A nanobody against a DUF192 domain-containing protein

Target, a DUF192 domain-containing protein from a Latescibacteria bacterium (possibly a single domain of it): MSVHNKTRGTMLAKHLLTLNSNTYSTLRSLNRAGIPKNCALWIAPCRAIYTVGLKKTVDIAFLNRHGRVVSLYRNFPPDCIADSASGAVSAVELPPDALSESDTDVGDTIELDPT

Starting nanobody, numbered sequentially along the chain: QVQLQESGGGLEQPGGSLRLSCATSGVLSSILLIGWYRQAPGKQRELVATFTSVFGAQYADFVEGRFTISRDNAKNTVYLQMNGLRPEDTAVYYCHAETLEPGRYSTRDYWGQGTQVTVSS

A model of the two together, with the target as the first chain:
Amino acid sequence: MSVHNKTRGTMLAKHLLTLNSNTYSTLRSLNRAGIPKNCALWIAPCRAIYTVGLKKTVDIAFLNRHGRVVSLYRNFPPDCIADSASGAVSAVELPPDALSESDTDVGDTIELDPT
Amino acid sequence: QVQLQESGGGLEQPGGSLRLSCATSGVLSSILLIGWYRQAPGKQRELVATFTSVFGAQYADFVEGRFTISRDNAKNTVYLQMNGLRPEDTAVYYCHAETLEPGRYSTRDYWGQGTQVTVSS
């Protein structure tokens, strides 16, 4: 399953892992290195991302129920909390620079492609 | 709907080895991750090891290289090879899977019944 920016015609990630917030918290507790290149985590439901224990920065996009980016964070630091904007129901966590490399910004529509 | 059945627990001496098995059945294509938790008496359930398509195998720090999670796709079975066993590894070990629910973009957790591992002091 891959992740696309439908608005820009770009790819955000080739490999997607969908998690609930409890499992996401558990994986975070392993204090492992950041997300591999070309991979993404999609956390649903999600109202905030906690970067406690990460070793690298991450890119984060918060999505509404239509898959539209309502807020984002580029190169978000470890050991912090990224809060969602109003209307967010899920988050996509990506390796650093994935948002800029895909030309992704607020208002863009994100699409999952099961390939 | 996924079913998980653990086996391979038992009594061991310190320094010994056990291999836990988790047989999986049901809608296996829906499994996003699978792994092992443990719970000792009076303690919280804690993650031991997990396997995902994105990260591969990941381990809790207390594993210290002693355990290995592996997968036999032909047998639909996930293993936990436990070497260098210590008395503090005494616990009930649970297989866990998280699955994708169709049409909802959400997930569901499944747990086995658990298998007892006892390491004598």
């Amino acid at each position: 399953m891959s992740v696309h920016n439908k608005t820009r015609g770009t790819m955000l990630a080739k490999h997607l892992l969908t998690l609930n917030s409890n499992t996401y918290s558990t994986l975070r507790s392993l204090n492992r290195a950041g997300i591999p290149k070309n991979c993404a985590l999609w956390i649903a439901p999600c109202r905030a991302i906690y970067t406690v224990g990460l070793k690298k920065t991450v890119d984060i996009a918060f999505l509404n129920r239509h898959g539209r980016v309502v807020s984002l964070y580029r190169n978000f630091p470890p050991d912090c909390i990224a809060d969602s904007a109003s209307g967010a129901v899920s988050a996509v966590e990506l390796p650093p620079d994935a948002l800029s490399e895909s030309d992704t910004d607020v208002g863009d529509t994100i699409e999952l492609d099961p390939t | 709907q996924v079913q998980l059945q653990e086996s391979g627990g038992g009594l061991e001496q310190p320094g010994g080895s056990l291999r836990l098995s988790c047989a999986t059945s049901g809608v296996l294509s829906s499994i996003l991750l699978i792994g092992w938790y443990r719970q000792a008496p009076g303690k919280q359930r804690e993650l031991v090891a997990t396997f995902t398509s994105v990260f591969g195998a990941q381990y809790a720090d207390f594993v210290e290289g002693r355990f290995t999670i592996s997968r036999d796709n032909a047998k639909n079975t996930v293993y936990l090879q436990m070497n260098g066993l210590r008395p503090e590894d005494t616990a009930v070990y649970y297989c866990h899977a998280e699955t994708l629910e169709p049409g909802r973009y959400s997930t569901r957790d499944y747990w086995g019944q658990g298998t007892q591992v006892t390491v004598s002091s």

All structures and binding changes described here were predicted by computation, not measured.

Candidate 1 combined Leu33Phe, Phe55Asn and Glu98Gln and ranked far worse than the starting design. In the original nanobody, Leu33 in CDR1 lay against target Thr23, and Phe55 in CDR2 met a hydrophobic patch of target Leu17, Ile35, Pro36 and Leu41. Glu98 in CDR3 hydrogen-bonded to target Thr23 and the Asn20 backbone. Asparagine seemed a poor match for that patch, but the variant had no reliable pose and no single swap could be blamed.

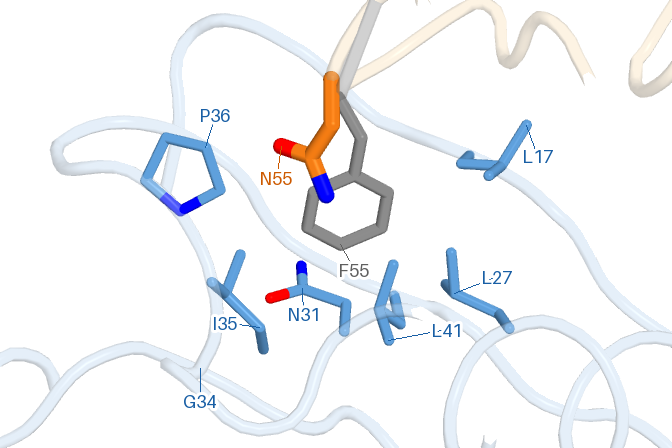
Phe55Asn, with the old side chain gray, the new one orange and target residues, including Leu17, Ile35, Pro36 and Leu41, blue. The close-ups each come from a single predicted structure, whose polar contacts are dashed; some don't hold up in repeat predictions, and the text doesn't count them.

Candidate 2, Thr107Ser in CDR3, was strongly disfavored by the calculation. The threonine had rested on target Thr18 and Leu19 and hydrogen-bonded to Asn20. The variant could not be placed with confidence. Serine keeps the hydroxyl but lacks the methyl group, which suggested that nonpolar contact mattered here.

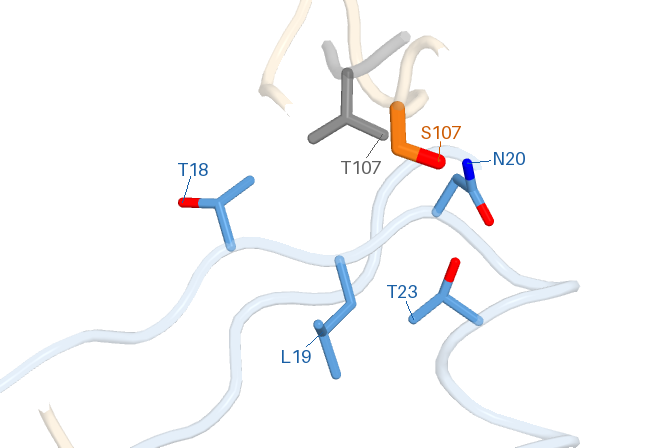
Thr107Ser overlaid on the earlier pose, beside target Thr18, Leu19 and Asn20.

Candidate 3 carried Tyr59Arg, Glu98Gly and Asp109Phe, a set predicted to be very harmful. Tyr59 in CDR2 had only grazed target Leu30, but Glu98 and Asp109 in CDR3 had both hydrogen-bonded to target Asn20. Neither glycine nor phenylalanine has a side chain able to do that, a plausible cost, although no dependable pose emerged.

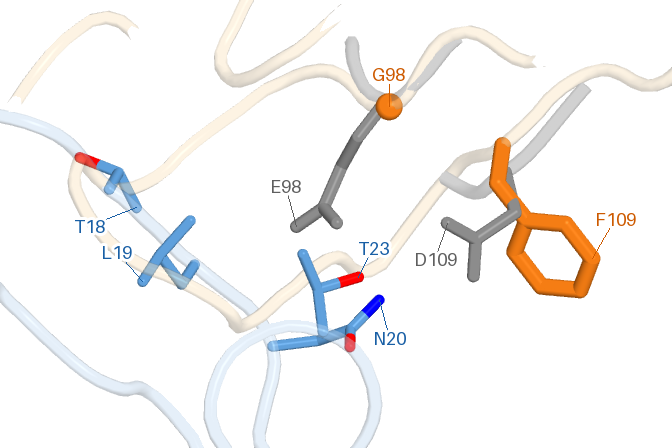
Glu98Gly and Asp109Phe overlaid on the earlier pose, near target Asn20 and Thr23.

Candidate 4 made Glu98Gln alone and ranked worse, again with an uncertain pose. Glutamine is about the size of glutamate but turns a charged hydrogen-bond acceptor into a neutral amide. The carboxylate was probably the better partner for target Thr23 and the Asn20 backbone.

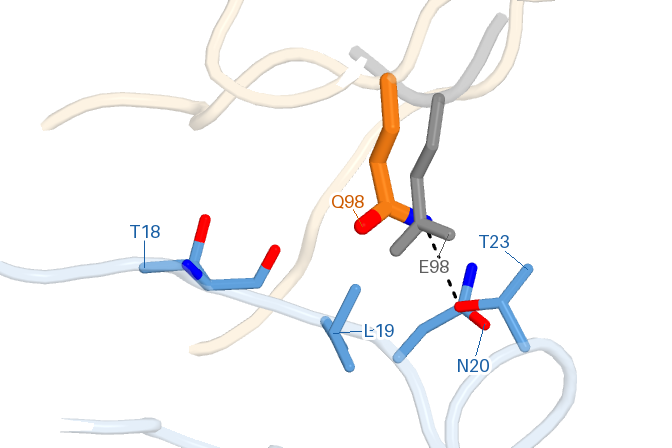
Glu98Gln near target Asn20 and Thr23.

In candidate 5, Val54Gly, Phe55Leu and Tyr59Leu together were heavily disfavored. Val54 had touched target Leu17, Pro36 and Cys39, next to the patch under Phe55. All three CDR2 swaps reduced side-chain size and may have left this hydrophobic surface poorly covered, but there was no trustworthy pose to check.

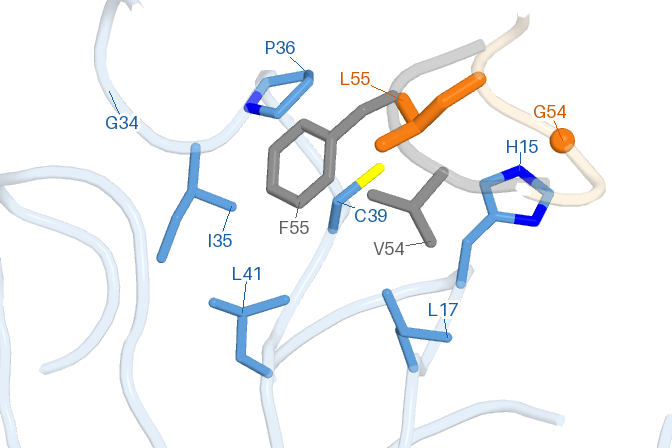
Phe55Leu and Val54Gly overlaid on the earlier pose, by target Leu17, Pro36, Cys39 and Leu41.

Candidate 6, with Phe55Tyr, Tyr105Ile and Thr107Tyr, ranked much worse. The swaps added a hydroxyl at the hydrophobic patch, removed the CDR3 ring that had leaned on target Trp42, and put a large ring where threonine had met target Thr18 and Leu19. The binding mode was unresolved, and any of them could have contributed.

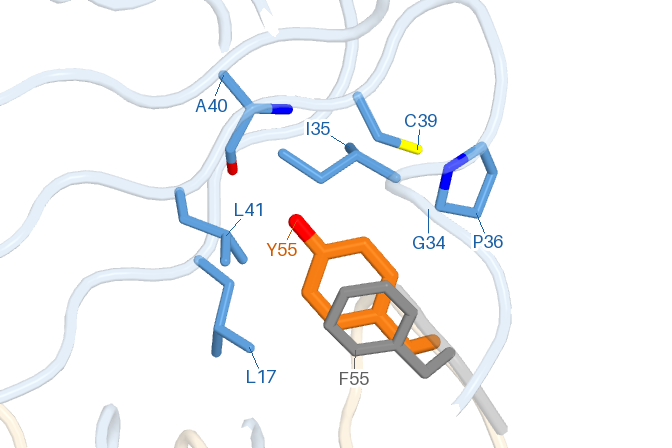
Phe55Tyr overlaid on the earlier pose, among target Leu17, Ile35, Pro36 and Leu41.

Candidate 7, Thr107Ile, was favored by the calculation and became the working design. Isoleucine kept the contacts with target Thr18 and Leu19 and gave up the hydrogen bond to Asn20. Elsewhere, the nanobody's Leu100 reached target Met1, while its Phe55 lost target Ile35. Isoleucine branches at the beta carbon, as threonine does, but is larger and nonpolar. Taken with the serine result, this implied that shape and packing counted for more than the hydroxyl.

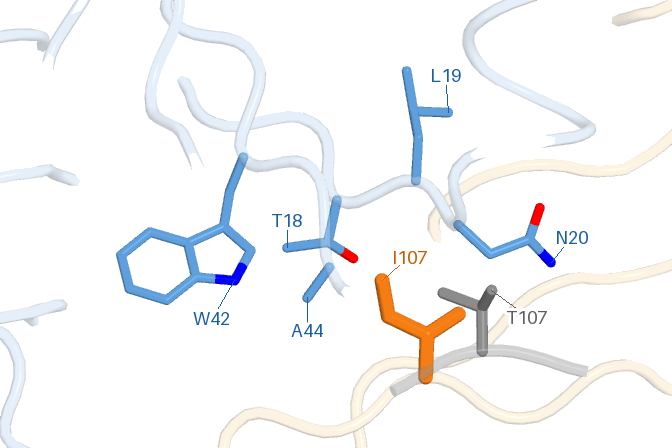
Thr107Ile with target Thr18, Leu19, Asn20 and Trp42.

Candidate 8 tried Ile107Leu and ranked worse than the working design. Leucine touched target Leu19 and Asn20 but no longer Thr18. The nanobody's Leu33 gained target Leu27, but its Phe55 came off target Leu17 and its Leu100 off target Thr18. Moving the branch one carbon outward apparently loosened the fit along the target strand that carries Leu17 and Thr18.

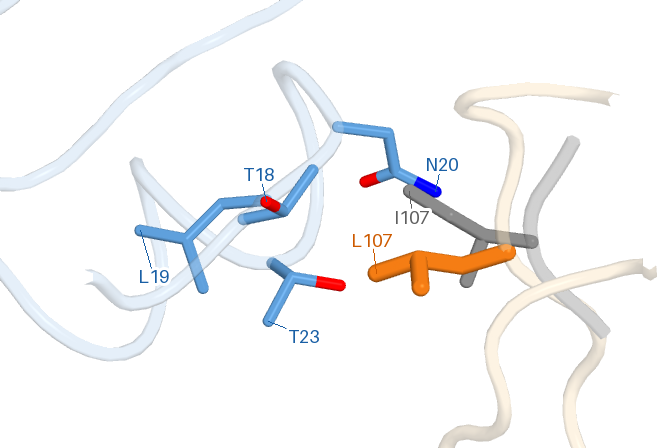
Ile107Leu beside target Thr18, Leu19 and Asn20, with the earlier binder overlaid on the new pose.

Candidate 9 joined Thr52Glu, Tyr59Trp and Ile107Leu and was predicted to be very harmful. Thr52 in CDR2 had sat against target Leu17, where a charge would be hard to accommodate, and Ile107Leu had already been disfavored alone. With no credible pose, the share of each swap remained unknown.

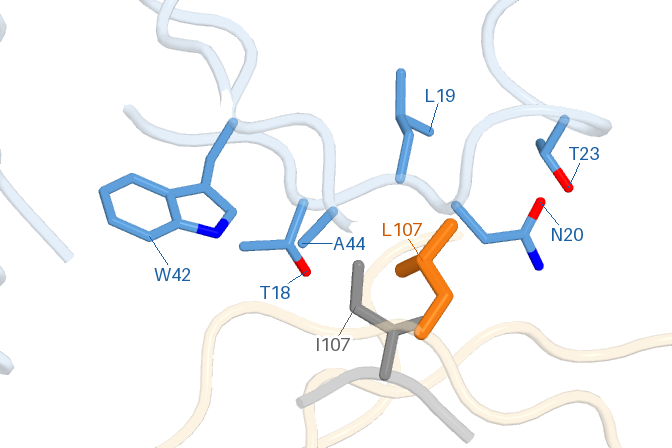
Ile107Leu overlaid on the earlier pose, near target Thr18, Leu19 and Asn20.

Candidate 10, Leu100Phe in CDR3, ranked far below the working design. Leucine had contacted target Met1 and Thr18, whereas the variant found no convincing placement. The larger, rigid ring may not have fitted with the rest of the nanobody as it then stood.

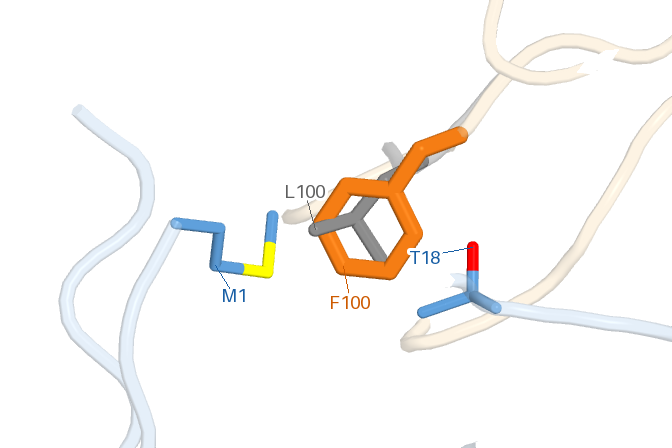
Leu100Phe next to target Met1 and Thr18.

The single swap in candidate 11, Leu33Ala, was strongly disfavored. In the working design, Leu33 only brushed target Leu17, Leu19, Thr23 and Leu27, so its contacts did not readily explain so large a loss. It may have filled space between them or supported CDR1, but the variant's pose was too uncertain to tell.

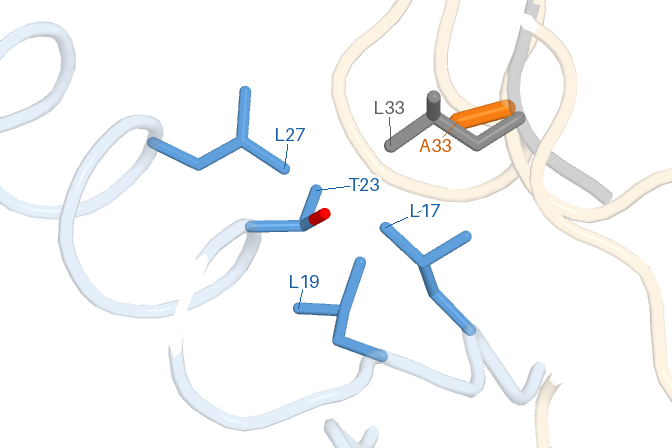
Leu33Ala overlaid on the earlier pose, facing target Leu17, Leu19, Thr23 and Leu27.

Candidate 12 tested Phe55Leu alone and ranked much worse, with no reliable pose. In the working design, the ring spanned target Leu17, Asn31, Pro36 and Leu41. Leucine is also hydrophobic but covers less surface, and this version of the nanobody seemed to depend on the broader contact.

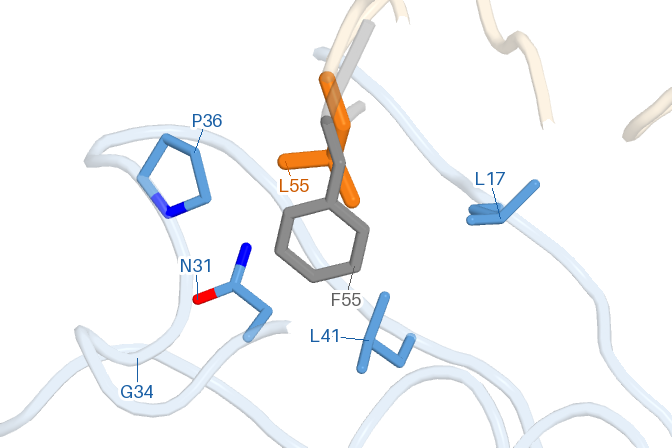
Phe55Leu overlaid on the earlier pose, by target Leu17, Asn31, Pro36 and Leu41.

Candidate 13, Tyr59Trp, was predicted to do substantial harm. The tyrosine had made only glancing contact with target Leu30, and the variant could not be placed confidently, so the contacts offered no explanation.

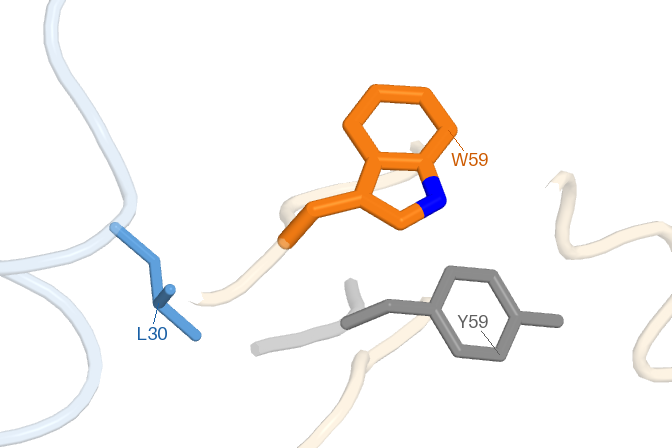
Tyr59Trp near target Leu30.

Candidate 14 introduced Ser53Pro and was sharply disfavored, also without a settled pose. Ser53 had lightly touched target Leu16 and Leu17. Proline restricts the backbone and removes its amide hydrogen, so it may have distorted CDR2 and displaced the neighboring Thr52, Val54 and Phe55.

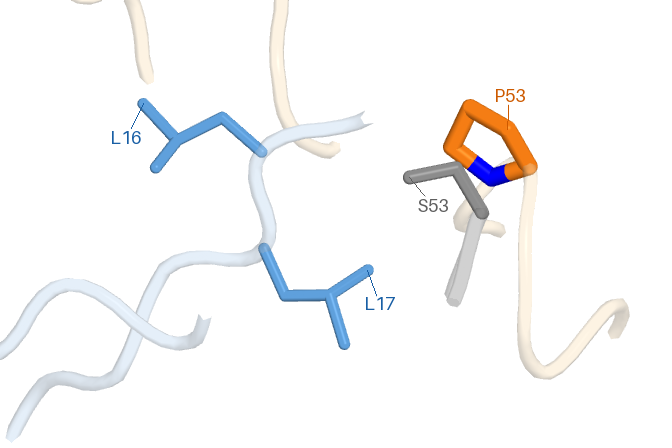
Ser53Pro beside target Leu16 and Leu17.

Candidate 15 combined Leu32Gln, Phe55Leu and Leu100Phe, ranked better, and became the working design. In CDR1, Leu32 had rested on target Thr18, whereas Gln32 contacted target Met1 and Leu17 and hydrogen-bonded to the backbone of Leu16. Leu55 kept only target Leu17, while Phe100 retained target Met1 and Thr18 and added Trp42 and Leu112. The nanobody's Val54 traded target Pro36 for His15, its Gln58 gained target Leu27, and its Pro102 reached target Pro114.

Phe55Leu and Leu100Phe had each been strongly disfavored alone, so the effects were not additive. Possibly a small shift in the pose made room for Phe100, whose new contacts offset the smaller side chain at 55. Leu32Gln was never tested alone and could not be given the credit.

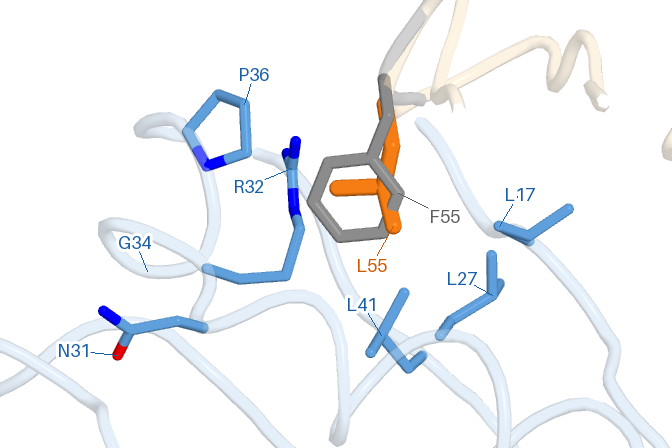
Phe55Leu with target Leu17, Asn31, Pro36 and Leu41.

Candidate 16, with Thr52Lys, Leu55His and Phe100Pro, ranked far worse and gave no dependable pose. It placed a charged and a polar side chain where Thr52 and Leu55 had met target Leu17, and removed the ring bridging target Met1, Thr18, Trp42 and Leu112. Each change was a plausible liability, but none was isolated.

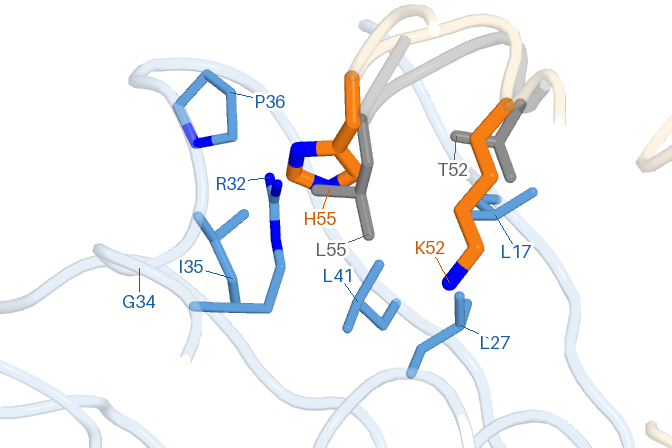
Leu55His and Thr52Lys overlaid on the earlier pose, near target Leu17, Pro36 and Leu41.

The best design overall was candidate 15, carrying Leu32Gln, Phe55Leu, Leu100Phe and Thr107Ile. It ranked far better than the start, with moderate confidence in its predicted interface.

Final sequence: QVQLQESGGGLEQPGGSLRLSCATSGVLSSIQLIGWYRQAPGKQRELVATFTSVLGAQYADFVEGRFTISRDNAKNTVYLQMNGLRPEDTAVYYCHAETFEPGRYSIRDYWGQGTQVTVSS

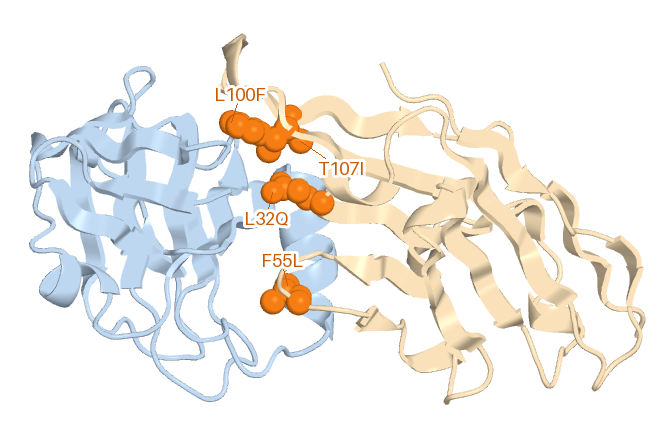
The final complex, with the target pale blue, the nanobody pale orange and the side chains that differ from the start shown as orange spheres.

Overall, the predictions favored nonpolar coverage of the target's strand from Leu17 to Leu19 and of nearby Trp42, with hydrogen bonds alongside. Nanobody position 107 did best with beta-branched, nonpolar isoleucine. Thr52, Val54 and a hydrophobic residue at 55 covered target Leu17, while position 98 preferred glutamate to glutamine for bonding to target Asn20 and Thr23. Phe100 and Leu55 were favored only as a set with Gln32, which bonded to the target's Leu16 backbone, so the three are best kept together.

The calculation argued against serine or leucine at 107, alanine at 33, proline at 53 and tryptophan at 59, even though the original residues at the last three had made only light contact. Charged residues at 52 and more polar ones at 55 also looked unpromising, although they appeared only alongside other swaps.